Side chains at the interface between a minibinder and HlyU

The target was the transcription activator HlyU, possibly a single domain of it: MSFLKKLFGGGGGEAPEAGSAKPAKQVEHKGFLISATPYKAEGQYQTCGIVSKEVDGVLKEHRFIRADRFAGLDDAVDISIKKGIQLVDEQGERMFG

The starting design was a minibinder of 92 residues: SKAMAAYQERFFGNFTKADLEELLREFREMPLSDAQYLIIIRLAVKFRARRLGLKMSRAEINAEIDRLMSAPDVKEALAGYIEMLIRIVEAQ

Backbone model:
């Protein structure tokens, strides 16, 4: 039996369903849209979001997850936005590959 | 769940060199979600700290996780981290 299957028990890790969540907050930074999408994991809110930008008529998206978890949703939203801003500042359009 | 997290930590925490080598091989062949990468990376960072006797704060652990998760190629960053873990285990 695969070590990955034993680690995850044949199921996946906890994560929100893709493509259906409304972002809790959005901020524009340097022409990028940063959307906070924290989700509940182990009784707390996981830091998570999406950075997007229209490049040459195509919507580009980059989802990110970070380590911090918070009991309060507002804290998770704030840090998710901060991490998205940091990602834009460090990588710019290079995050889209 | 907390029970699943505790199982994962015990399971991963008992990995031998051979287990890490097999994990490295499998992980490169299997697509993983972002949440699964986060789980594996957290376990690997904690494994390293334990093996080296490092007393890392929560903030320090999270910063290391974030460094790996923000890499341009998270898959390759994790692969390199596992290779480092193999060398640590070999030296012990």
């Amino acid at each position: 039996m695969s070590f990955l299957k034993k680690l995850f028990g044949g199921g996946g890790g906890e994560a929100p369903e893709a493509g259906s969540a409304k972002p809790a907050k959005q901020v524009e930074h340097k022409g990028f849209l940063i959307s906070a999408t924290p989700y509940k994991a182990e009784g707390q809110y996981q830091t998570c979001g999406i950075v997007s930008k229209e490049v040459d008529g195509v919507l580009k998206e980059h989802r990110f997850i970070r380590a911090d978890r918070f009991a309060g949703l507002d804290d998770a939203v704030d840090i998710s936005i901060k991490k998205g801003i940091q990602l834009v500042d460090e990588q710019g359009e290079r995050m889209f590959g | 769940s907390k029970a699943m997290a505790a199982y994962q930590e015990r399971f991963f925490g008992n990995f031998t060199k051979a287990d890490l080598e097999e994990l490295l091989r499998e992980f490169r062949e299997m697509p993983l979600s972002d949440a699964q990468y986060l789980i594996i990376i957290r376990l690997a960072v904690k494994f390293r700290a334990r093996r080296l006797g490092l007393k890392m704060s929560r903030a320090e652990i999270n910063a290391e996780i974030d460094r790996l998760m923000s890499a341009p190629d998270v898959k390759e960053a994790l692969a390199g981290y596992i290779e480092m873990l193999i060398r640590i285990v070999e030296a012990q």

The site had two main parts. Near the target's amino terminus, a helix presented Phe3, Leu4, Leu7 and Phe8 to the binder's first three helices. Further along, a target strand and loop running from Arg63 to Arg69 faced the binder's third and fourth helices. All structures and effects on binding here were computed, so they are plausible estimates rather than measurements.

Round 1 put threonine in place of Ala35, which lay on the binder's third helix against target Ala15. The variant ranked level with the start and was set aside. Threonine kept the same contact, and a new salt bridge between binder Asp34 and target Arg63 brought no evident benefit.

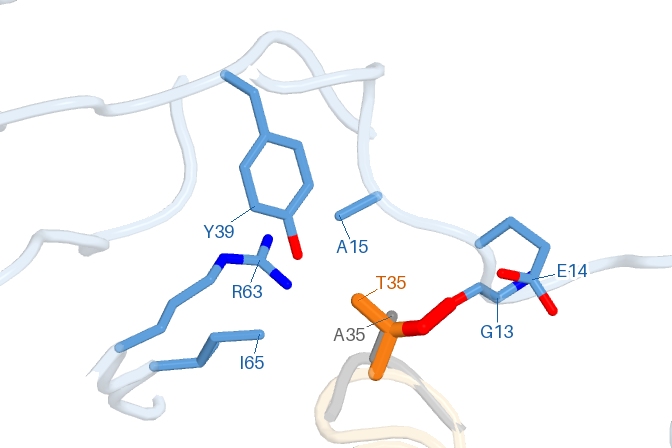
Threonine (orange) in place of binder Ala35 (gray), with target residues in blue, including Ala15, Tyr39, Arg63 and Ile65. Dashes in these pictures mark polar contacts in a single prediction; some don't hold up in repeat predictions, and the text doesn't count them.

Round 2 tried valine in place of Asp66 on the binder's fourth helix. The aspartate touched the target's Arg66, hydrogen-bonded to its Ala67 backbone and paired with its Lys83, although the like charge of target Asp68 was close. This design ranked far lower and was dropped. It could not be placed reliably on the target, perhaps because valine can supply neither a side-chain hydrogen bond nor a salt bridge.

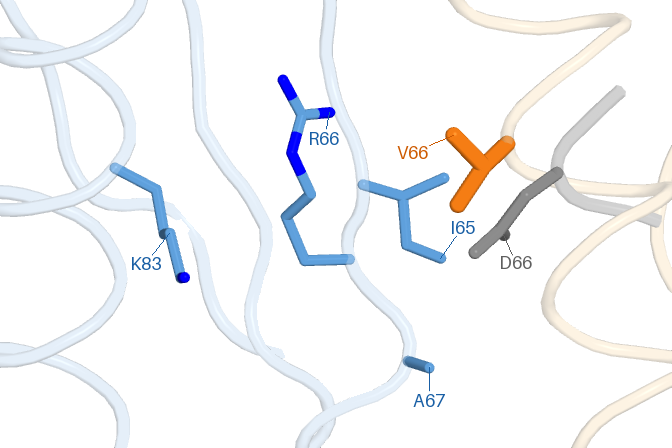
Valine in place of binder Asp66, with target Ile65, Arg66, Ala67 and Lys83.

Round 3 put alanine in place of Phe15, a binder loop residue resting on target Phe3. The variant outperformed the start in silico and became the best design so far. Alanine still touched Phe3, while binder Phe11 and Phe12 now reached it too, and binder Glu22 hydrogen-bonded to its backbone. Removing a bulky ring probably let the target's ring settle among these neighbours.

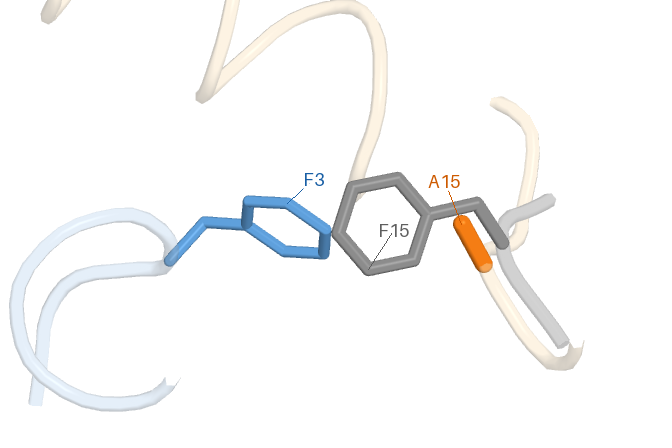
Alanine in place of binder Phe15, beside target Phe3.

Round 4 tested methionine in place of Phe12, on the binder's first helix and now touching target Phe3. The ranking hardly moved, and phenylalanine stayed. Methionine preserved the contact, suggesting that an aromatic ring was not required.

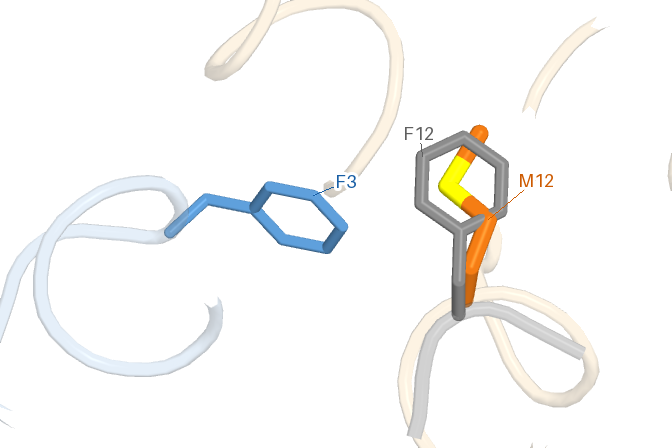
Methionine in place of binder Phe12, beside target Phe3.

Round 5 altered the same contact with isoleucine in place of Phe12. It ranked alongside the best design so far and was not kept. Isoleucine had no consistent partner, and nearby contacts rearranged: binder Tyr7, for example, lost its hydrogen bond to the target's Lys6 backbone but met target Leu7. The contact at position 12 seemed dispensable, or easily compensated.

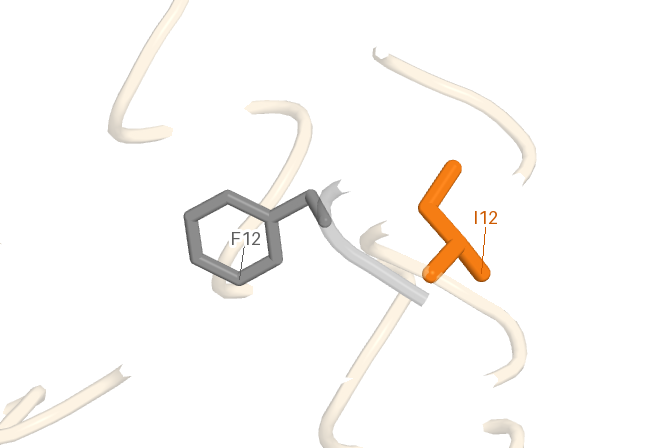
Isoleucine in place of binder Phe12, with the old binder laid onto the new pose and no target residue near enough to draw.

Round 6 combined leucine in place of Phe11, isoleucine in place of Leu23 and valine in place of Arg51. Binder Phe11 had touched target Phe3, Lys6 and Leu7, binder Leu23 had met target Phe3 and Leu4, and binder Arg51 had no regular partner. The result was roughly a tie, and none was retained. Both new interface residues kept the old contacts, so this patch apparently accepted other hydrophobic shapes.

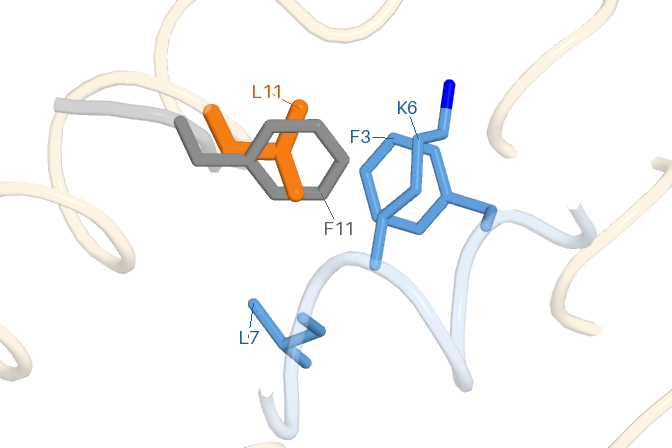
Leucine in place of binder Phe11, with target Phe3, Lys6 and Leu7.

Round 7 put phenylalanine in place of Gln36, tryptophan in place of Ile39 and aspartate in place of Ser70. The first two binder positions, on the third helix, had lain against target Phe8, while Ser70 made a backbone hydrogen bond to target Gln91. The combination underperformed heavily in silico and was discarded. Binder Phe36 met target Leu4 and Ala15, Trp39 met target Leu7, Phe8 and Ala15, and Asp70 paired with target Arg66. However, binder Ile40 left target Phe8, and binder Gln8 lost its hydrogen bond to the target's Leu7 backbone. The larger rings may have disturbed a close fit, though no mutation was tested alone.

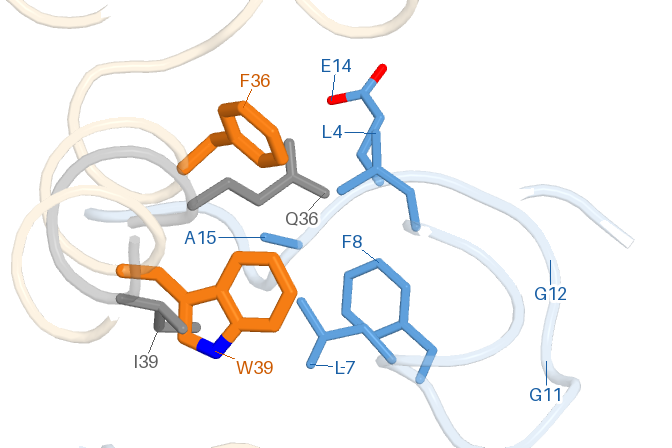
Tryptophan in place of binder Ile39 and phenylalanine in place of Gln36, with target Leu4, Leu7, Phe8 and Ala15.

Round 8 tried glutamate in place of binder Ala35, which only grazed target Pro16, Tyr39 and Ile65. This variant ranked higher and was carried forward. Glutamate lay against those residues and formed a salt bridge with target Arg63. Since the short, neutral threonine had made no difference, the gain probably came from greater reach ending in a complementary charge.

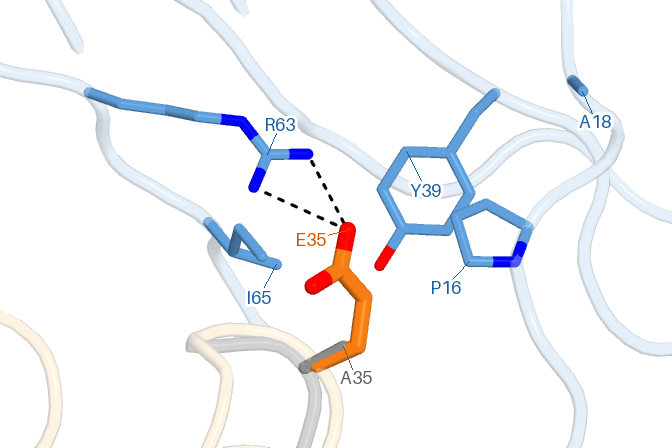
Glutamate in place of binder Ala35, with target Pro16, Tyr39, Arg63 and Ile65.

Round 9 put valine in place of Met69, which extended from the binder's fourth helix to target Ile65. The design ranked much lower, so methionine remained. Valine scarcely reached target Ile65 and Arg66, and that isoleucine exchanged its contact with binder Asp34 for one with binder Leu38. A short, branched side chain presumably could not span the gap, and valine also suits helices less well.

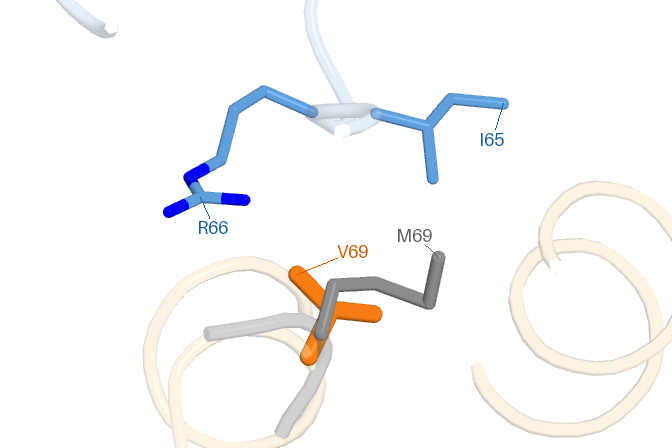
Valine in place of binder Met69, with target Ile65 and Arg66.

Round 10 tested tryptophan in place of Glu22, on the binder's second helix. The glutamate touched target Ser2 and Phe3 and hydrogen-bonded to the latter's backbone. Performance in silico was essentially unchanged, and glutamate stayed. Tryptophan kept the packing without the hydrogen bond, its broad surface perhaps offsetting the loss.

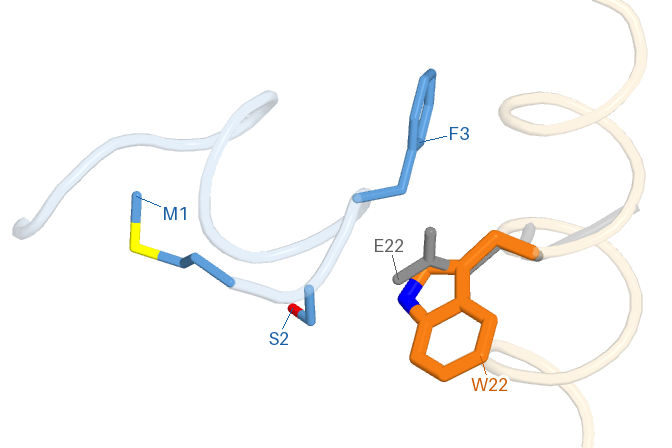
Tryptophan in place of binder Glu22, with target Met1, Ser2 and Phe3.

Round 11 combined methionine in place of Phe27, alanine in place of Met30 and leucine in place of Asp34. In the binder, Phe27 had no lasting target contact, Met30 touched target Leu4, and Asp34 paired with target Arg63 while touching target Ile65. Together they outperformed the best design so far in silico, and all were kept. Met27 and Ala30 only brushed target Leu4, whereas Leu34 lay along target Arg63, Phe64 and Ile65. Covering this strand may have been worth more than the old salt bridge, especially with binder Glu35 already pairing with that arginine, but the credit could not be assigned to one mutation.

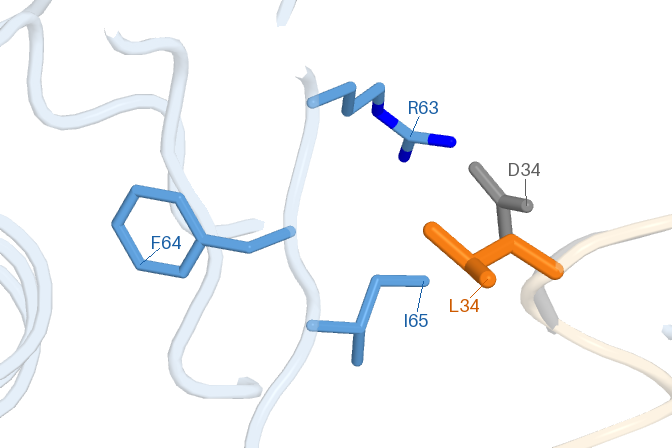
Leucine in place of binder Asp34, with target Arg63, Phe64 and Ile65.

Round 12 put glutamate in place of Arg58, a residue on the binder's fourth helix with no stable target contact. The variant ranked about the same and was not adopted. Glutamate found no partner either, which likely explained why reversing the charge mattered so little.

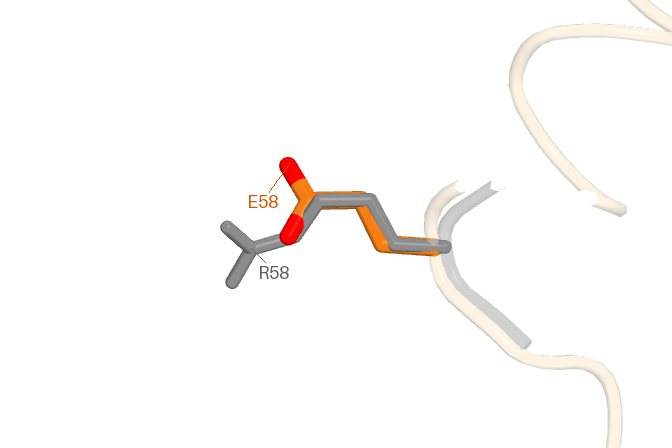
Glutamate in place of binder Arg58, with no target residue near enough to draw.

Round 13 brought isoleucine in place of Ala15, leucine in place of Glu35 and arginine in place of Gln36. Binder Ala15 had touched target Phe3, Glu35 had engaged target Pro16, Tyr39, Arg63 and Ile65, and Gln36 had met target Phe8. The set ranked far lower and was rejected. Ile15 and Arg36 kept the old contacts, and Arg36 added a salt bridge to target Glu14. Leu35, however, lost the charge pair and only skimmed target Tyr39 and Ile65. That loss was a plausible cause, in line with round 8, although the other mutations may have contributed.

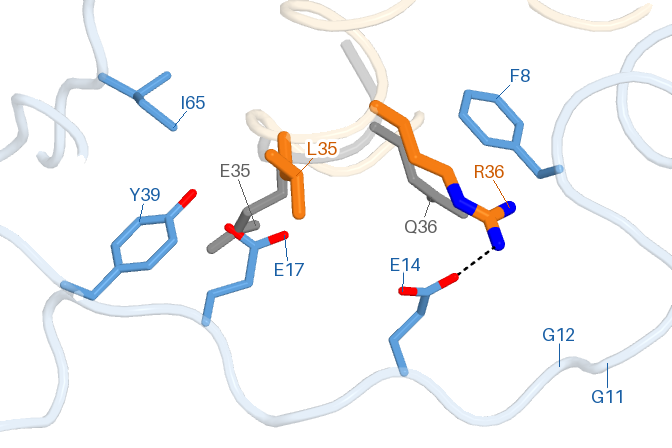
Leucine in place of binder Glu35 and arginine in place of Gln36, with target Phe8, Glu14, Tyr39 and Ile65.

Round 14 put asparagine in place of Ser1, threonine in place of Ala5 and arginine in place of Leu38. Binder Ser1 and Ala5 had faintly touched target Glu42, while Leu38 rested on target Gln46. This design underperformed by a wide margin in silico and was dropped. The binder shifted, leaving Asn1 just touching target Leu33 and Thr5 and Arg38 without steady partners, and binder Leu34 came off the target strand. A positive charge brought near the target's arginines may have displaced the helix, but its effect was not isolated.

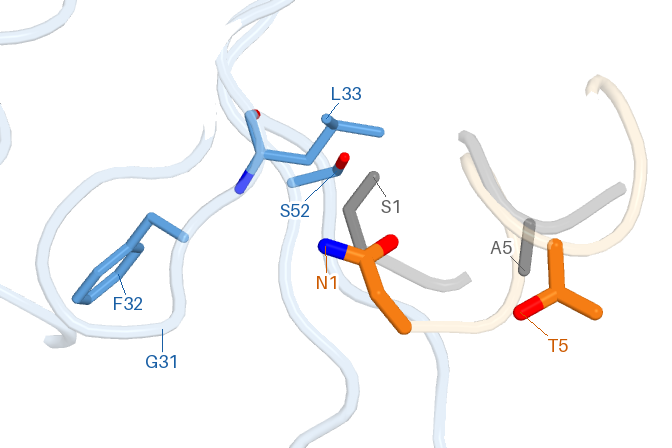
Asparagine in place of binder Ser1 and threonine in place of Ala5, with the old binder laid onto the new pose near target Gly31, Phe32, Leu33 and Ser52.

Round 15 tried glutamate in place of binder Leu34, which covered target Arg63, Phe64 and Ile65. It ranked lower, and leucine stayed. Glutamate retained only the contact with target Ile65 and formed no salt bridge. Together with round 11, this suggested that hydrophobic packing suited the position better than negative charge.

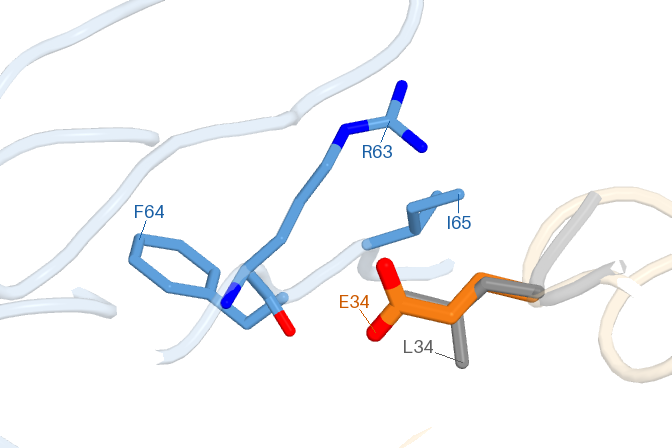
Glutamate in place of binder Leu34, with target Arg63, Phe64 and Ile65.

Round 16 put valine in place of Met27, which lightly touched target Leu4 from the binder's second helix. The ranking held steady, and methionine was retained. Valine made no consistent contact, so that light touch had probably contributed little.

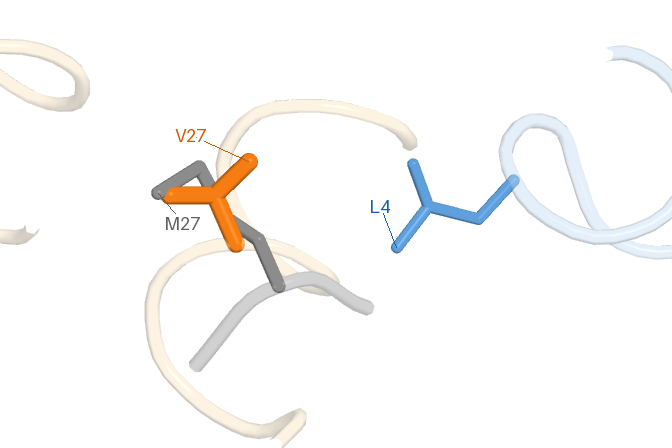
Valine in place of binder Met27, near target Leu4.

The best design overall came from round 11 and differed from the start by Ala15, Met27, Ala30, Leu34 and Glu35. It ranked far higher than the start, with a confidently predicted interface. Its sequence was: SKAMAAYQERFFGNATKADLEELLREMREAPLSLEQYLIIIRLAVKFRARRLGLKMSRAEINAEIDRLMSAPDVKEALAGYIEMLIRIVEAQ

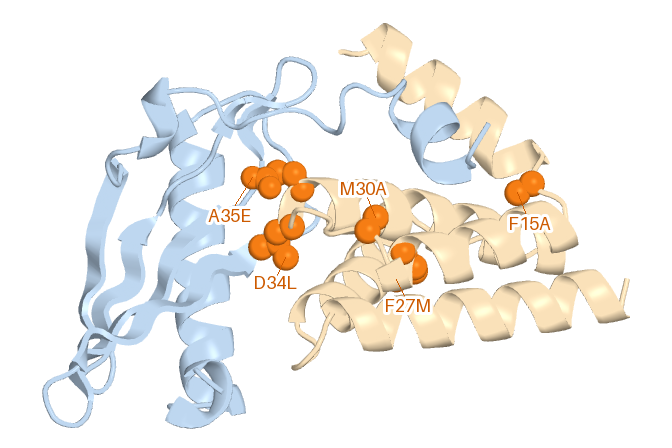
The whole final complex, with the target pale blue, the binder pale orange and side chains that differ from the start as orange spheres.

Around the target's helix, the predictions favored a largely hydrophobic cradle for Phe3, Leu4, Leu7 and Phe8, built from binder positions including 11, 23, 39, 40 and 43 and edged by hydrogen bonds from binder Tyr7, Gln8 and Glu26. A small residue was preferred at binder position 15, while positions 11, 12, 22 and 23 tolerated the hydrophobic replacements tried.

Along the target's strand and loop, they favored a binder with leucine at 34, glutamate at 35 to reach target Arg63, aspartate at 66 for the target's backbone and Lys83, and a long hydrophobic side chain at 69. They argued against valine at 66 or 69 and glutamate at 34. On the weaker evidence of combined mutations, they also disfavored large rings at 36 and 39, leucine at 35 and arginine at 38.